The binder covers a patch of the FAD assembly factor SdhE from Rhodospirillales, made up of a helix face bearing aromatic, lysine and glutamine side chains, the loop that follows it, and the start of another helix. The binder is a helical miniprotein of 74 residues.

Target sequence: MADATYLRKKLLFQCQHRGTRELDLVLGPFAQANLETMDRDELLALAAFLNEPDPDIYDWLTGHTTLPDRLRSPAIDRLVALGRARLGGQG

Starting binder: SDIWDYFDWDYLEREIDELESDMDEDEFLDLSLILFDNFMKRNGLEDEDYERYLREFKRRLRRPMRRFRRRRAQ

Predicted complex (target, then binder):
């Protein structure tokens, strides 16, 4: 049974290794700034968000589409806000 | 001559090793499978033959895993 320490390592790796430059530039810094202070529910919310297709994640982070309510949480809202700040004018 | 020519095995080993601190073999496999799954998604290979590609990936992972084990034993 994995504890929060491993879950944080796994999520950091996922955020840093999407293979898309734009996603890595938002997800990586977000993970580095936030993972150590996120509780288990927030970590699971991030895991669910990262399981979505990369084109959908990109569209949510750039503001092309609205984040679905099922994925919303305070942590994910902060991630999307970061994405819009860094990627929103790139269109 | 196949999809594995496009998979960056050196990248896999380098990036996982950079996180390694207390990593065990199950964690190494788990992180390797994250890279595999992303590769399959990017190349549109999720539907057909996914199980065959997964078996092939695990077979090809044997050498990186053996190198990982040797480094941990040092």
């Amino acid at each position: 049974m994995a504890d929060a320490t491993y879950l944080r390592k796994k999520l950091l790796f996922q955020c840093q290794h999407r293979g898309t430059r734009e996603l890595d530039l938002v997800l990586g810094p977000f993970a580095q700034a936030n993972l150590e202070t996120m509780d288990r529910d927030e970590l699971l919310a991030l895991a669910a968000f990262l399981n979505e297709p990369d084109p959908d994640i990109y569209d949510w982070l750039t503001g092309h589409t609205t984040l679905p309510d099922r994925l919303r949480s305070p942590a994910i809202d902060r991630l999307v806000a970061l994405g819009r700040a860094r990627l929103g004018g790139q269109g | 001559s196949d999809i594995w020519d496009y998979f960056d095995w050196d990248y896999l080993e380098r990036e996982i090793d950079e996180l390694e601190s207390d990593m065990d073999e199950d964690e190494f496999l788990d992180l390797s499978l994250i890279l595999f799954d992303n590769f399959m998604k990017r190349n549109g290979l999720e539907d057909e033959d996914y199980e065959r590609y997964l078996r092939e990936f695990k077979r090809r992972l044997r050498r990186p895993m053996r190198r990982f084990r040797r480094r941990r034993a040092q």

At the start, the binder's second and third helices lie across target Tyr6, Lys10, Phe13, Gln14 and His17. Every structure and every effect on binding described here comes from computation, with no experiment behind it. Substitutions are always in the binder, and each variant is built on and compared with the parent, the best design so far.

## Variant 1

What does E15I, in the second helix, do to binding?

Prediction: Predicted binding is reduced. Binder Glu15 lies against target His17 and hydrogen-bonds to it. Isoleucine cannot make that bond, and its branched shape may fit poorly, though the variant has no reliable pose to show this.

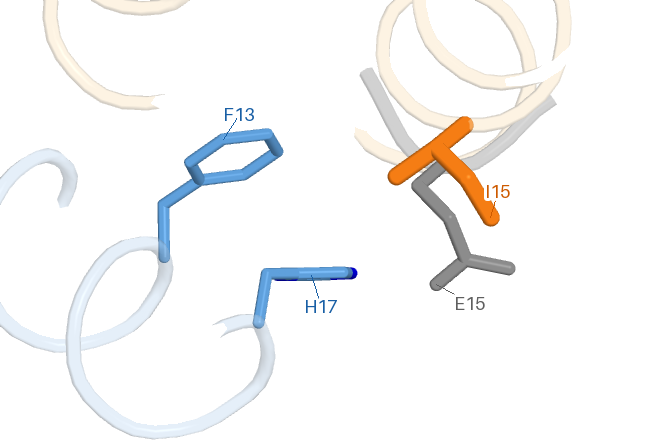
E15I beside target Phe13 and His17, with the old side chain gray, the new one orange and target residues blue. Here and below, any dashes link polar atoms that lie close in one sampled model; the discussion ignores those that don't recur across predictions.

## Variant 2

How does K41N, in the third helix, compare?

Prediction: Predicted affinity is lower. Binder Lys41 only grazes target Asn51, and the asparagine cannot be placed with confidence, so contacts do not explain the loss. Asparagine's weaker preference for helices may contribute.

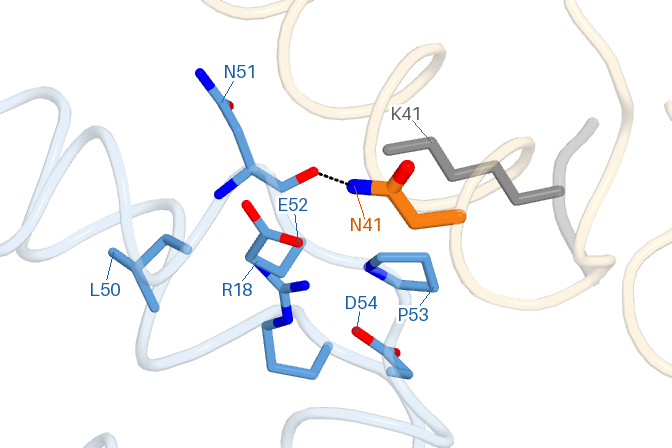
K41N with target Arg18 and the stretch from Leu50 to Asp54.

## Variant 3

What follows from L31R+K41Q, both in the third helix?

Prediction: The variant is inferior by the score. Binder Leu31 rests against target Lys10 and Phe13, so arginine could bring a positive charge next to another. The pose is uncertain, and the effect of Gln41 cannot be separated out.

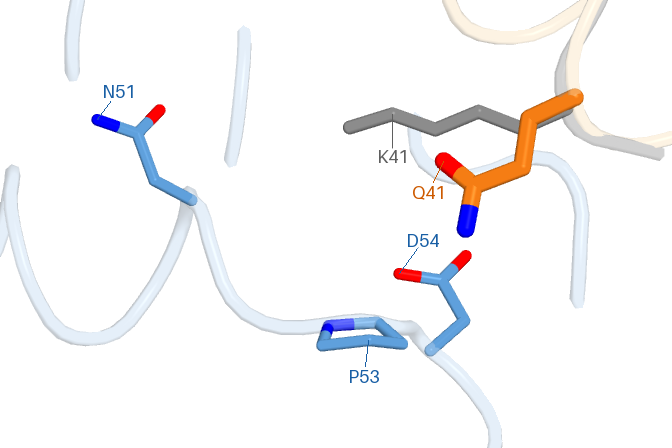
K41Q overlaid on the parent's pose, with target Asn51, Pro53 and Asp54.

## Variant 4

Does I16L, in the second helix, make a difference?

Prediction: Predicted binding is essentially unchanged, and the parent keeps Ile16. That residue contacts target Phe13. Leucine, equally large and hydrophobic, might do the same job, although its placement is unresolved.

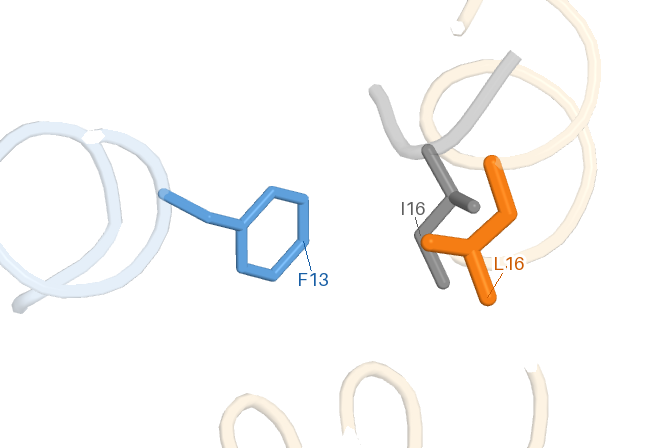
I16L next to target Phe13.

## Variant 5

How does E15R+L31E fare?

Prediction: The pair lowers predicted affinity. It replaces the binder's Glu15, a partner of target His17, and Leu31, a partner of target Lys10 and Phe13. No dependable pose emerges. Burying a carboxylate against an aromatic ring is plausibly costly, but either substitution could be responsible.

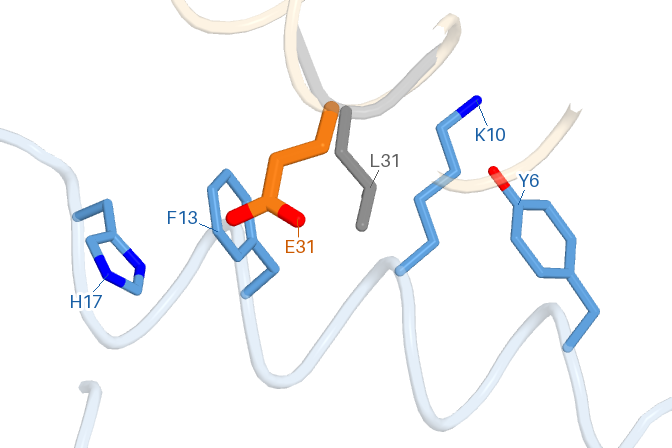
L31E overlaid on the parent's pose, with target Tyr6, Lys10, Phe13 and His17.

## Variant 6

What is the effect of I3F, in the first helix?

Prediction: Predicted binding is reduced. Binder Ile3 has no consistent contact with the target and the variant's pose is uncertain, so the interface offers no explanation. The larger ring might disturb the binder's own packing.

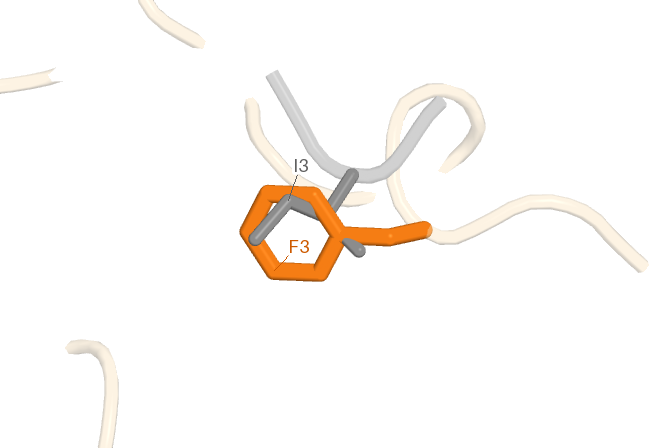
I3F overlaid on the parent's pose, with no target residue near enough to draw.

## Variant 7

What happens with E15A+K41E?

Prediction: Predicted affinity is far higher, and this variant becomes the parent. Binder Ala15 gives up the hydrogen bond to target His17 but nestles against both His17 and Phe13. Binder Glu41 reaches target Asp54, touching it and hydrogen-bonding to its backbone despite their like charges. Binder Leu19 also gains contact with target Lys9. A closer fit at position 15 and a new anchor at 41 may both help, and this pair cannot apportion the credit.

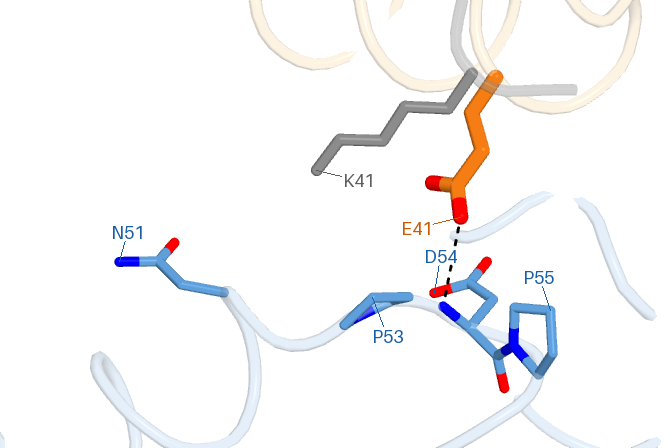
K41E with target Asn51, Pro53, Asp54 and Pro55.

## Variant 8

How does the new parent respond to A15Q?

Prediction: Predicted binding is greatly reduced. The methyl group of binder Ala15 fits against target Phe13 and His17, whereas glutamine yields no trustworthy pose. Since Glu41 is still present, alanine matters in its own right, probably because space beside the two rings is tight.

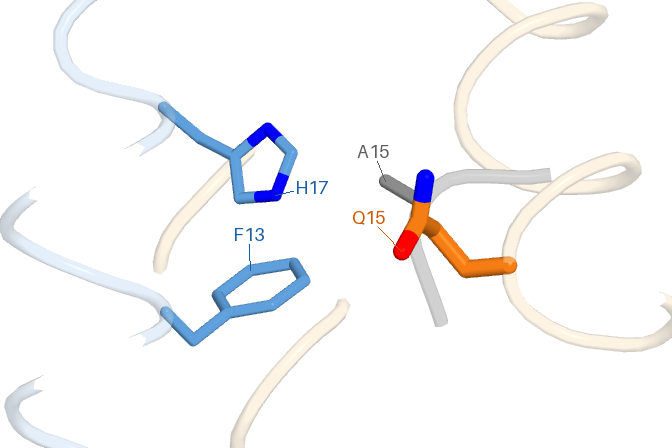
A15Q overlaid on the parent's pose, with target Phe13 and His17.

## Variant 9

What does L19E+E27V do, spanning the second and third helices?

Prediction: By the score, it is far inferior. In the parent, Leu19 meets target Lys9 and Phe13, and Glu27 leans on target Tyr6. The new contacts are unresolved. Putting charge beside Phe13 could hurt, as could shortening position 27 to a branched, uncharged residue.

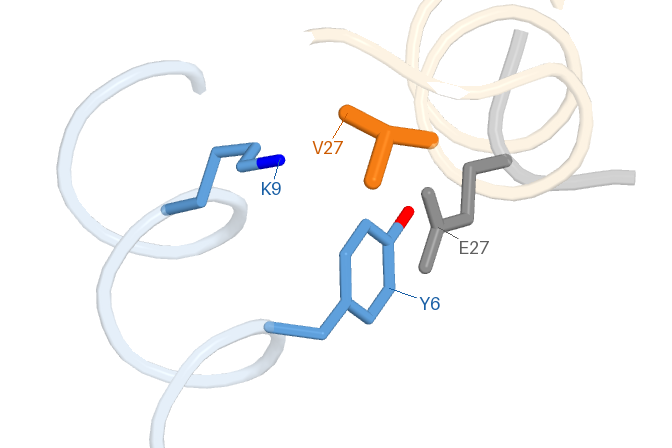
E27V overlaid on the parent's pose, with target Tyr6 and Lys9.

## Variant 10

Where does Y11T+L31K stand against the parent?

Prediction: Its predicted affinity is much lower. Binder Tyr11, in the second helix, touches and hydrogen-bonds to target His17, which threonine may be too short to reach. Lysine at 31 would add positive charge near target Lys10. With two substitutions and no reliable pose, both explanations are tentative.

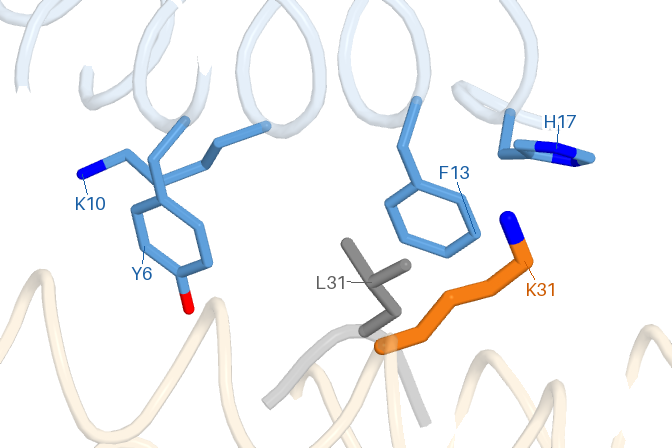
L31K among target Tyr6, Lys10, Phe13 and His17.

## Variant 11

What about L31F alone?

Prediction: Predicted binding is sharply reduced. Phenylalanine keeps the position hydrophobic, yet the binder no longer docks convincingly. The space that leucine fills beside target Lys10 and Phe13 seems unsuited to a larger, rigid ring.

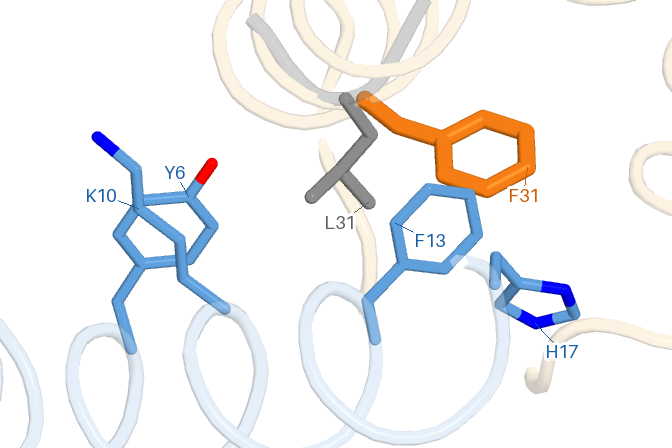
L31F overlaid on the parent's pose, with target Tyr6, Lys10, Phe13 and His17.

## Variant 12

How does I34V, in the third helix, fare?

Prediction: It is superior by the score and is carried forward. Binder Ile34 contacts target Lys10, Phe13 and Gln14, and valine keeps the latter two. Meanwhile, binder Asp30 gains packing against target Tyr6 and Lys10. Trimming one carbon may let this helix settle more comfortably.

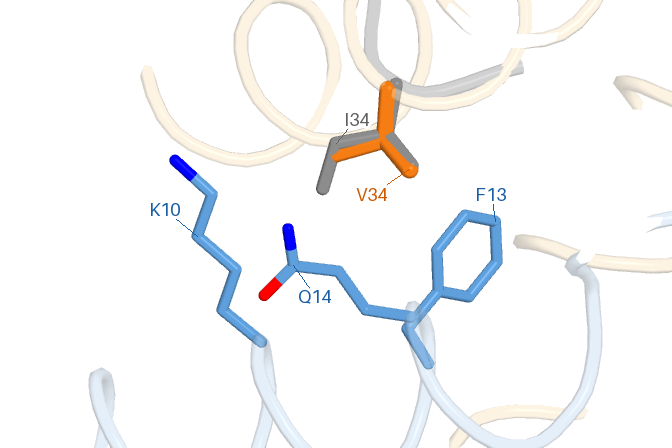
I34V with target Lys10, Phe13 and Gln14.

## Variant 13

What comes of D22E, in the loop between the second and third helices?

Prediction: Predicted affinity is far lower. Binder Asp22 merely brushes target Lys9, and the glutamate's placement is uncertain, so contacts do not account for so large a drop. The shorter aspartate may help shape the loop.

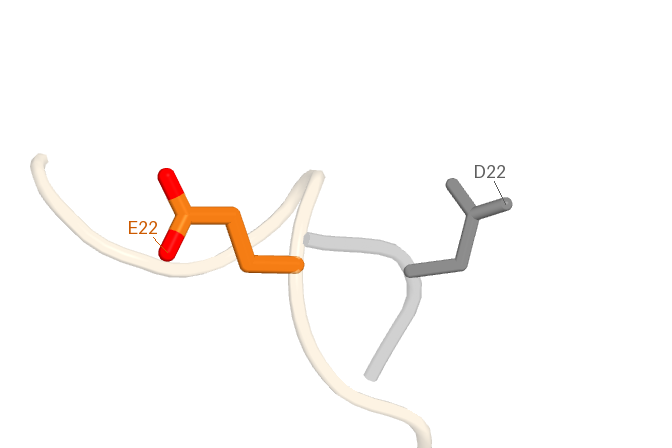
D22E overlaid on the parent's pose, with no target residue near enough to draw.

## Variant 14

How does L31V compare with the parent?

Prediction: It is far inferior by the score. No clear pose is found, but valine may fall short of target Lys10 and Phe13, which leucine reaches. Together with L31F, this suggests that shape matters here as well as hydrophobicity.

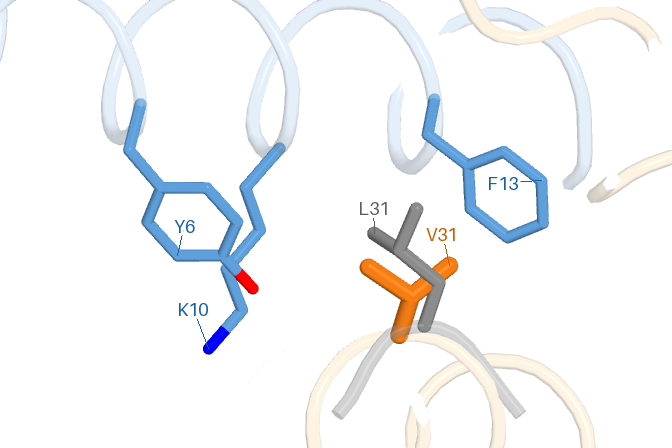
L31V with target Tyr6, Lys10 and Phe13.

## Variant 15

What does the loop substitution M23L do?

Prediction: Predicted binding is improved, making this the new parent. Binder Met23 has no lasting target contact, and leucine only skims target Tyr6. Elsewhere, binder Ser21 gains packing with target Lys9, and binder Leu31 with Tyr6. In exchange, Lys9 loses its contact with binder Leu19 and its salt bridge to binder Glu27. The benefit may therefore be indirect, through a rearranged loop.

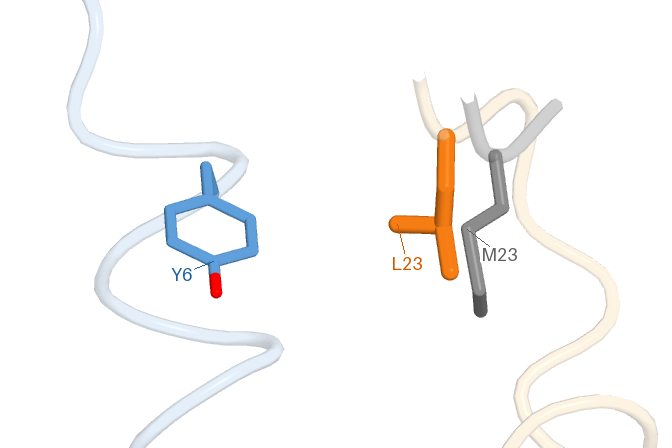
M23L near target Tyr6.

## Variant 16

What is the result of D30W+L31F, neighbours in the third helix?

Prediction: Predicted affinity is much lower. Binder Asp30 forms a hydrogen bond to target Tyr6 and a salt bridge to target Lys10, while binder Leu31 touches both of these and Phe13. Tryptophan cannot keep the salt bridge, and the new pose is uncertain. However, L31F was already damaging alone, so the cost of D30W is unknown.

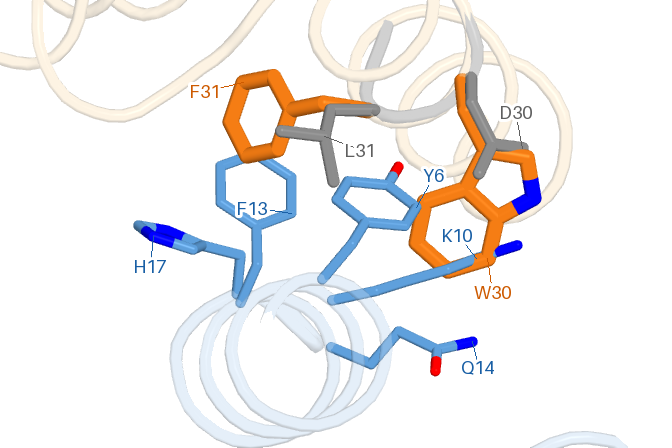
D30W+L31F overlaid on the parent's pose, with target Tyr6, Lys10, Phe13, Gln14 and His17.

## Variant 17

How does E27L, in the third helix, affect binding?

Prediction: Predicted binding is greatly reduced. Leucine retains the glutamate's contact with target Tyr6 and adds one with target Lys9, but other interactions disappear. Binder Tyr11 stops packing against target His17, binder Ser21 loses its hydrogen bond to Lys9, and binder Asp30 loses its salt bridge to target Lys10. An acidic residue near these lysines may help keep the wider interface aligned.

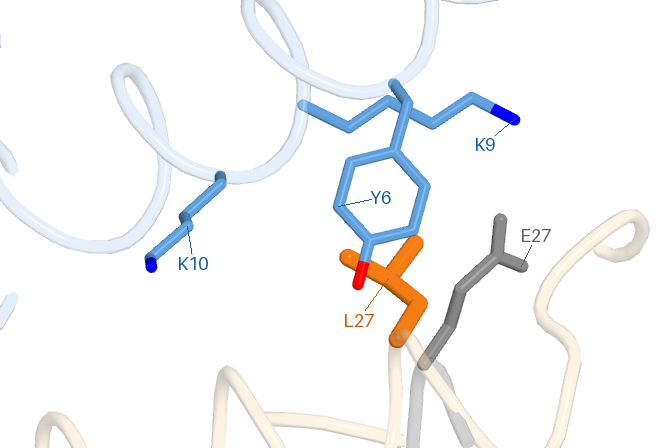
E27L with target Tyr6, Lys9 and Lys10.

## What the target wants

The best design is variant 15, which carries E15A+M23L+I34V+K41E. Its predicted affinity is far higher than that of the starting binder, and its interface is modelled with confidence.

Final binder: SDIWDYFDWDYLERAIDELESDLDEDEFLDLSLVLFDNFMERNGLEDEDYERYLREFKRRLRRPMRRFRRRRAQ

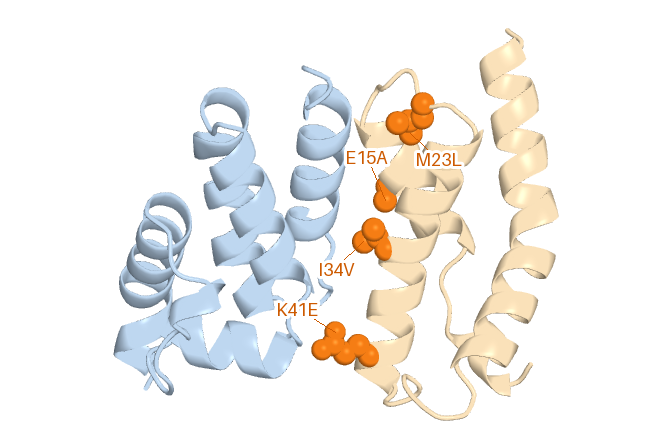
The final complex, with the target pale blue, the binder pale orange and side chains that differ from the start as orange spheres.

The predictions favor a closely fitted hydrophobic surface around target Phe13, supplied by binder Ala15, Ile16, Leu19, Leu31, Val34 and Leu35. Among the residues tried, they prefer tiny alanine at 15, leucine at 31 and valine at 34, while 16 accepts isoleucine or leucine. In the binder's loop, they favor Asp22 and Leu23 despite little direct contact.

Polar contacts surround this core. At one end, binder Ser21, Glu27 and Asp30 face target Tyr6, Lys9 and Lys10. At the other, binder Tyr11 hydrogen-bonds to target His17, and binder Asn38, Arg42 and Glu41 bond to the target backbone at His17, Arg18 and Asp54, respectively. Most of these are supported by modelled contacts rather than isolated substitutions.

The predictions disfavor larger residues at binder position 15, aromatic, shorter or probably charged replacements at 31, asparagine at 41, phenylalanine at 3, and trading the acid at 27 for a hydrophobic side chain.